The target was a DUF1491 domain-containing protein from Alphaproteobacteria.

Target sequence: MLAMIVKLTCMTDGRLPTDLWVKAHVRRCSTEGVPVIVARRGDPHSGIVILKINQHDAGCRVMGQIRDLDGELGWLEALNGELVPEAEADAYIARQAERDPDLWVIEIEDRLGRHWVDGEII

Starting nanobody (VHH) sequence: EVQLVESGGGVVQPGRSLRLSCAASGFTYKNDKQHWVRQAPGKGLEWIGNINSGGTINYNPSLKSLVTISRDDSTNTLYLQMNSLRAEDTAIYYCARYDDDDEDWTKPDGDYWGKGTLVTVSS

Here is the predicted structure of the unmutated complex.
């Protein structure tokens, strides 16, 4: 009962449900010829998204959704916005997933680091 | 080939009601998740609501008192009833459908989007 009430409340912000956003984003990356992996499915309505941007030999960047003080979604560049070894990116993401069971993890594989997300990058 | 066609848009006066349709052609899966989404001029996509594969309907709470979603399985048509329309409801209205049971989300061929129908609320 309580968990159900919480999930219904989390559906309230007028943004796309996360599963629909993910479907749209996979399609967008596909039109650019860029592979995407849905490494973890989270809450379909209100889950936040972490992107792992895998630039192959150059390393990985991590971007995560965050809500600002007004409740608006934006993107945080994790790990000081730096390219890090994949193992370090994976360890960071695993810690976030431990703290937030509703989390989605999306991997974009592109040497140029393209990601096409909209919204403010903080 | 599955194709989604929205219809019922047009110019309406403030305070009026309007019903939009999203007809699917081709074959469909009964377990589809089906959404209505809109985009007002100069703004991002706004979710209106959905009907899940089990028939449960969920709404954007900001719009819940103004809209009703329904479907007719015999005609494979999704509906959006909008009441008490205001100028801010002017937008292109889209439907989207995908298989709720799809296990491979890395393929773009499991989701379908209509081309949209324009609703203009103006005197």
């Amino acid at each position: 009962m309580l968990a159900m009430i919480v999930k219904l409340t989390c559906m309230t912000d007028g943004r796309l449900p996360t599963d629909l956003w993910v479907k749209a984003h996979v399609r967008r990356c596909s039109t650019e010829g860029v592979p995407v992996i849905v490494a973890r499915r989270g809450d379909p309505h209100s889950g936040i998204v972490i992107l792992k941007i895998n630039q192959h030999d150059a390393g990985c960047r991590v971007m995560g959704q965050i809500r600002d003080l007004d409740g608006e979604l934006g993107w945080l560049e994790a790990l000081n916005g730096e390219l890090v070894p994949e193992a370090e990116a994976d360890a960071y993401i695993a810690r976030q997933a431990e703290r937030d069971p509703d989390l989605w993890v999306i991997e974009i594989e592109d040497r140029l680091g393209r990601h096409w997300v909209d919204g403010e990058i903080i | 080939e599955v194709q989604l066609v929205e219809s019922g848009g047009g110019v309406v006066q403030p305070g009026r009601s309007l019903r939009l349709s999203c007809a699917a052609s081709g074959f469909t899966y009964k377990n589809d998740k089906q959404h209505w989404v809109r985009q007002a001029p100069g703004k991002g996509l706004e979710w209106i609501g959905n009907i899940n594969s089990g028939g449960t309907i969920n709404y954007n709470p900001s719009l819940k008192s103004l809209v009703t979603i329904s479907r007719d399985d015999s005609t494979n048509t999704l509906y959006l009833q909008m009441n008490s329309l205001r100028a801010e409801d002017t937008a292109i209205y889209y439907c989207a459908r995908y298989d709720d049971d799809d296990e491979d989300w890395t393929k773009p061929d499991g989701d379908y989007w209509g081309k949209g129908t324009l609703v203009t609320v103006s005197s």

All structures and changes in binding described here were computed, not measured.

Trial 1 made H35V in CDR1 and W105D and P108W in CDR3 (numbered sequentially along the chain), and computed binding went down sharply. In the starting nanobody, H35 rested on target L20, while W105 lay against target D19, V22, K23, V38, R41 and W104. Binder P108 touched target S30 and made a backbone hydrogen bond to target R27. The variant had no reliable pose, and the loss could not be assigned to any one mutation.

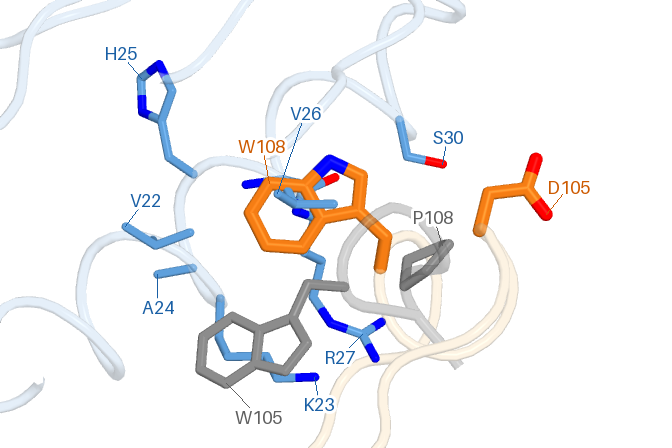
W105D and P108W laid onto the earlier pose, with old side chains gray, new ones orange, and target residues including K23, R27 and S30 blue. These views use one predicted model apiece and draw its polar contacts as dashes; the description keeps to bonds found in a majority of the models.

Trial 2 paired D102L with W105Y in CDR3, and predicted affinity decreased. Binder D102 had only grazed target R41, so shrinking the well-packed W105 was a plausible cause. Removing an acid near a basic residue could also have mattered, and the modelled complex was too uncertain to tell.

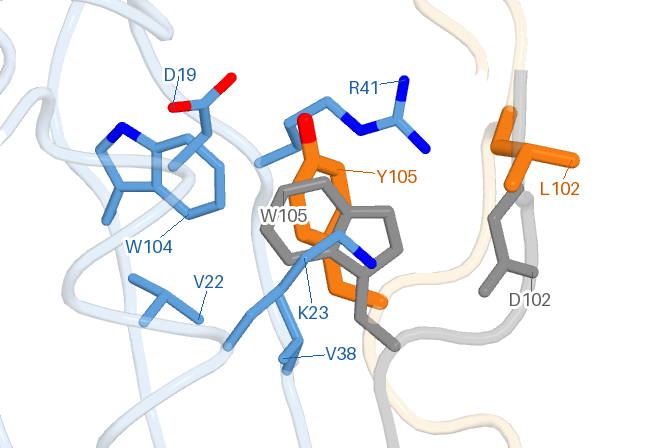
W105Y and D102L with target D19, V22, K23, V38, R41 and W104.

Trial 3 tested P108Y alone, which brought a large decrease in predicted affinity. No dependable pose emerged. Proline restricts the backbone, so it may have held CDR3 in shape for the hydrogen bond to target R27, or tyrosine may have been too bulky beside target S30.

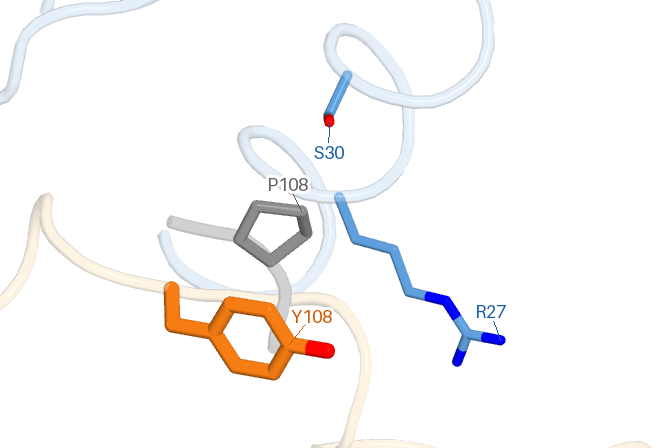
P108Y beside target R27 and S30.

In trial 4, H35V, W105D and P108E sent computed binding far down, and the nanobody could not be placed with confidence. As in trial 1, the rings resting on target L20 and the patch around target V38 were gone. Neither glutamate nor tryptophan at binder position 108 made that combination tolerable.

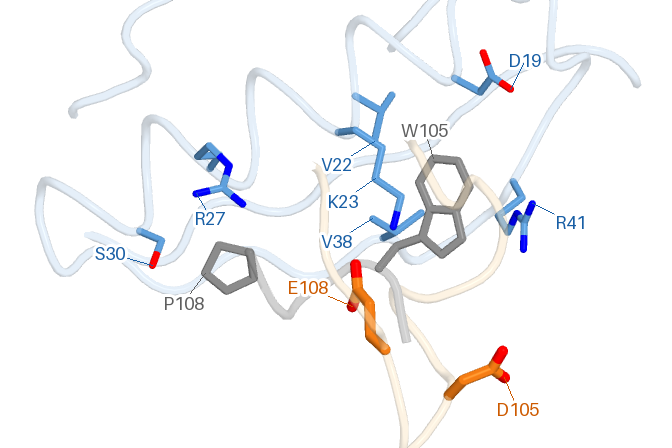
W105D and P108E laid onto the earlier pose, near target D19, K23, R27, S30 and V38.

Trial 5 reversed a CDR3 charge with D111K, and predicted affinity decreased steeply. Binder D111 had packed against target K23 and held target R27 through a salt bridge and a backbone hydrogen bond. The new pose was uncertain, but lysine would be expected to repel both basic residues.

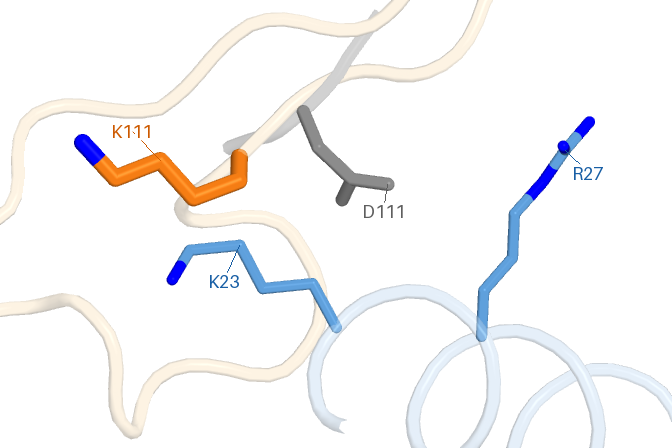
D111K beside target K23 and R27.

Trial 6 made T106S in CDR3, and computed binding went up. Threonine had leaned on target I37, whereas serine hydrogen-bonded to the backbone of target V38 in the same strand. Binder P108 also gained contact with target V26. Dropping the methyl group probably let the hydroxyl approach the strand. This variant replaced the start as the current lead.

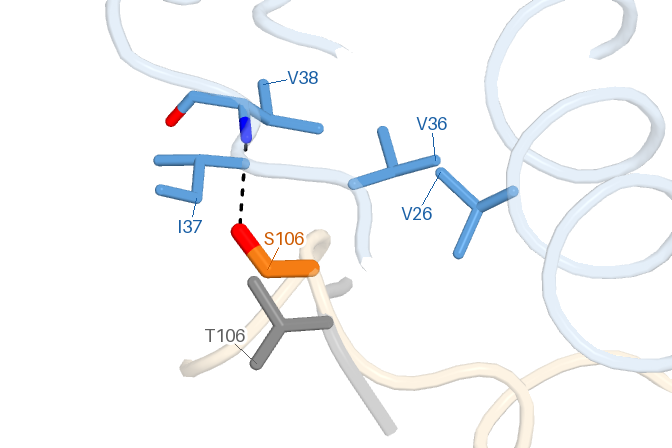
T106S with target V26, V36, I37 and V38.

Trial 7 combined H35Y with the CDR3 mutations Y98L and D100K, and predicted affinity increased. Binder Y35 kept the contact with target L20, reached target P17 and hydrogen-bonded to target D19. Binder L98 gave up the old tyrosine's hydrogen bond to that aspartate but still packed against target D19, L20 and K23. Binder D100 had made a backbone hydrogen bond to target R41 while sitting near the like charge of target D19; K100 made no lasting contact.

Elsewhere, binder D109 gained a backbone hydrogen bond to target K23, while binder W47 and P108 lost their packing on target L16 and V26, respectively. The longer reach of Y35 and relief of charge repulsion were both plausible contributors, though neither was isolated. All three mutations were carried forward.

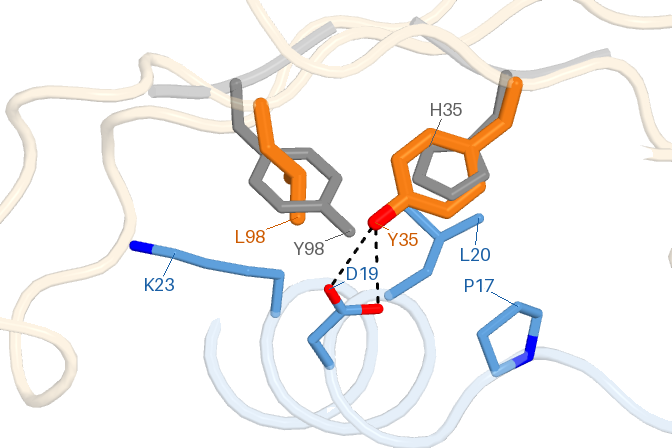
Y98L and H35Y with target P17, D19, L20 and K23.

With L98F and W105Y in trial 8, computed binding went down a long way from the current lead. Binder F98 lost leucine's contact with target D19, while Y105 kept tryptophan's partners and added target V22. The pose shifted, and despite gains such as a salt bridge from binder D111 to target K23, binder Y35, V37 and W47 lost contacts with target P17, L16 and G14, respectively. The altered side chains may have displaced the nanobody from that target loop.

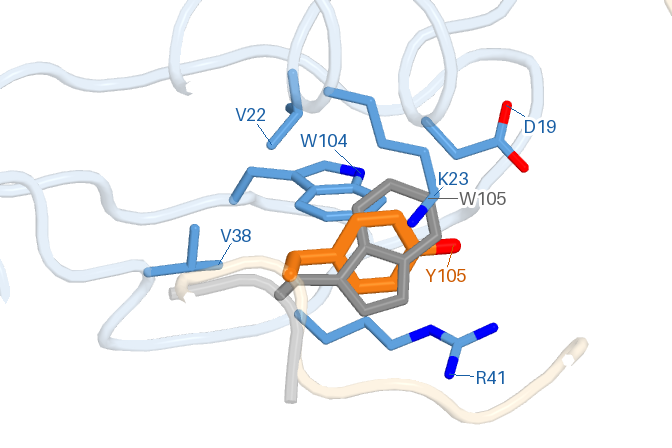
W105Y among target D19, V22, K23, V38, R41 and W104.

Trial 9 introduced N58D in CDR2 and D109Q in CDR3, and predicted affinity increased. Binder position 58 had no persistent target contact before or after, and Q109 made the same backbone hydrogen bond to target K23 as D109. Binder W47 lost its backbone hydrogen bond to target G14. The contacts did not explain the gain. Both mutations joined the current lead.

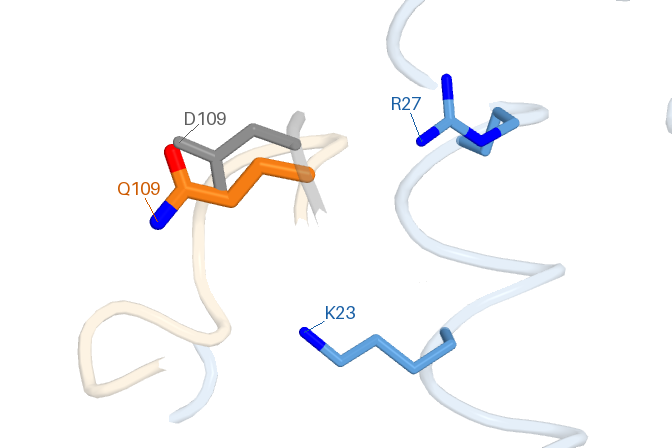
D109Q near target K23 and R27.

Trial 10 made Y35H, K100E and G110L, and computed binding went down heavily, with no trustworthy pose. The mutations removed the tyrosine bonded to target D19, put an acid back where one had sat near that aspartate, and enlarged a CDR3 glycine that had just brushed target K23. Any of these could have contributed.

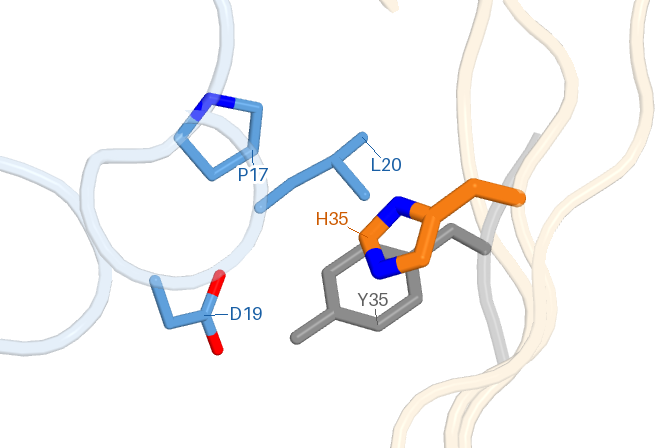
Y35H with target P17, D19 and L20.

Y35H, L98W and Q109D followed in trial 11, and predicted affinity decreased greatly. Binder H35 touched only target L20, losing target P17 and the hydrogen bond to target D19. Binder W98 reached no more partners than leucine had, and D109 lacked the backbone bond to target K23. Binder V37 also left target L16. New contacts with target R27 and R41 evidently did not compensate.

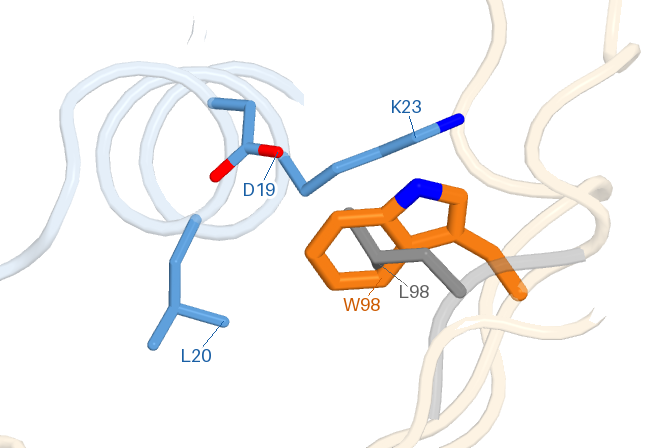
L98W against target D19, L20 and K23.

Trial 12 tested G110R by itself, and computed binding went down sharply. Glycine had scarcely touched target K23, and arginine found no stable partner. Its binder neighbours suffered: P108 and Q109 lost their backbone hydrogen bonds to target R27 and K23, and D111 lost its salt bridge to target R27. Binder W105 gained target V22. Glycine probably allowed the loop shape behind the lost bonds, and a positive charge may also have been unwelcome there.

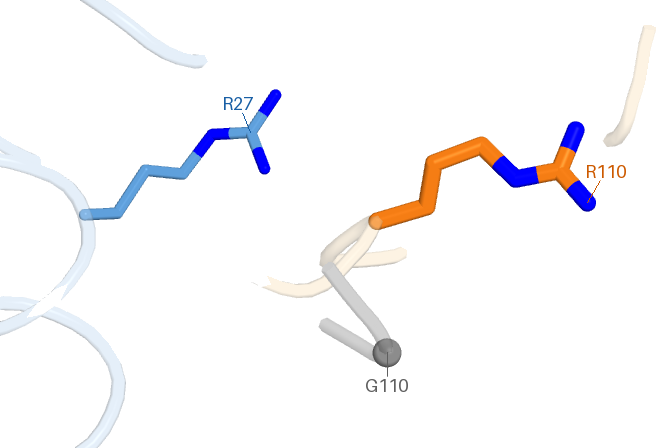
G110R near target R27, with the old binder laid onto the new pose.

In trial 13, W105F decreased predicted affinity. Phenylalanine kept all of tryptophan's partners and added target V22, but binder P108 lost its packing and hydrogen bond with target R27. Binder K107 and D111 gained contacts with target K23 and R27, respectively. The larger indole may have filled the site and supported the loop better, even though both rings touched similar residues.

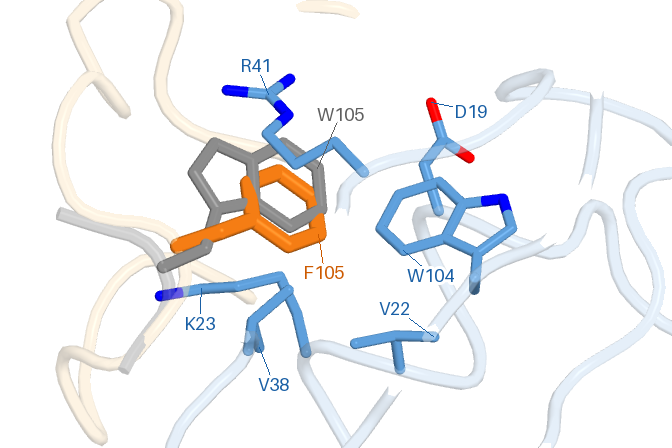
W105F among target D19, V22, K23, V38, R41 and W104.

Trial 14 changed CDR3 with A96V, L98H and D111E, giving a large decrease in predicted affinity. Binder V96 touched target L20 as alanine had, but H98 lost target D19 and L20. Binder E111 kept the salt bridge to target R27 yet left target K23. Binder D102 lost its salt bridge to that lysine, and P108 lost its hold on target R27. A polar ring may have suited target L20 poorly, and the longer acid may have disturbed the loop.

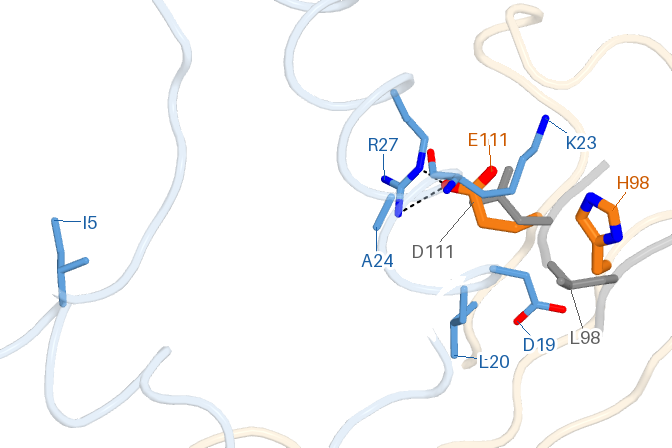
D111E and L98H with target residues including D19, L20, K23 and R27.

Trial 15 paired Y35V with S106L, and computed binding went far down. The pose was unresolved, but neither new side chain could donate the hydrogen bonds that binder Y35 and S106 had made to target D19 and the target V38 backbone.

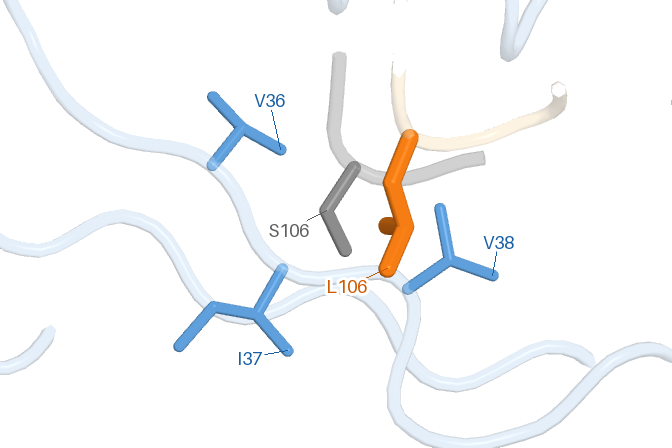
S106L beside target V36, I37 and V38.

After Y35W, S106E and D111S in trial 16, predicted affinity decreased steeply, and no convincing complex was modelled. The mutations removed the hydroxyls bonded to target D19 and V38 along with the acid paired with target R27, so their separate costs remained unknown.

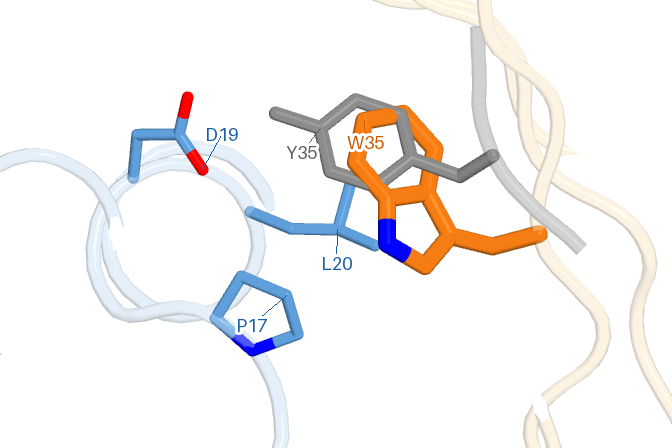
Y35W with target P17, D19 and L20.

Trial 17 combined Y35N with N50V in CDR2, and computed binding went down. Binder N35 kept target L20 but lost target P17 and D19. Binder N50 had only skimmed target P17, and V50 made no consistent contact. Although binder W47 regained its backbone bond to target G14, losing the tyrosine plausibly cost more; the mutations were not tested separately.

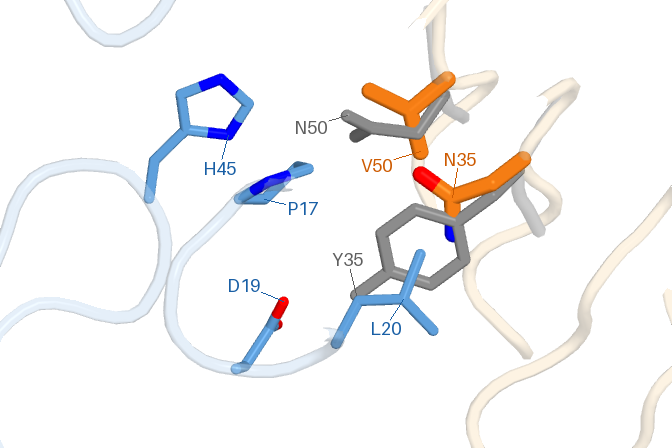
Y35N and N50V with target P17, D19, L20 and H45.

The best design overall came from trial 9 and carried H35Y, N58D, Y98L, D100K, T106S and D109Q. Its predicted affinity was far higher than that of the start, and its interface was modelled with confidence.

Final sequence: EVQLVESGGGVVQPGRSLRLSCAASGFTYKNDKQYWVRQAPGKGLEWIGNINSGGTIDYNPSLKSLVTISRDDSTNTLYLQMNSLRAEDTAIYYCARLDKDDEDWSKPQGDYWGKGTLVTVSS

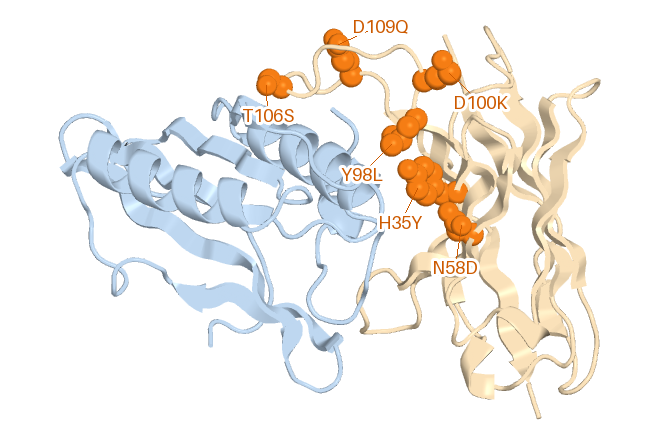
The whole final complex, with the target pale blue, the binder pale orange and side chains that differ from the start as orange spheres.

The predictions favored a binder that covered the target helix from D19 to S30 and its neighbouring loop and strand. On the binder, that meant tyrosine at 35 to pack and hydrogen-bond to target D19, K33 to pair with the same acid, and leucine at 98 against target L20, although positions 35 and 98 were only changed alongside others. Binder framework residues V37, L45 and W47 covered target L16, and W113 met target L20; these were never varied.

Single mutations gave the clearest predicted preferences, all in CDR3: tryptophan at 105 for broad packing, a small hydroxyl at 106 for the target V38 backbone, proline at 108 and glycine at 110, probably for loop shape, and aspartate at 111 for target R27. The predictions disfavored smaller rings at 105, bulk at 106, 108 or 110, and positive charge at 110 or 111, next to target K23 and R27. With less certainty, they also disfavored an acid at binder position 100, close to target D19.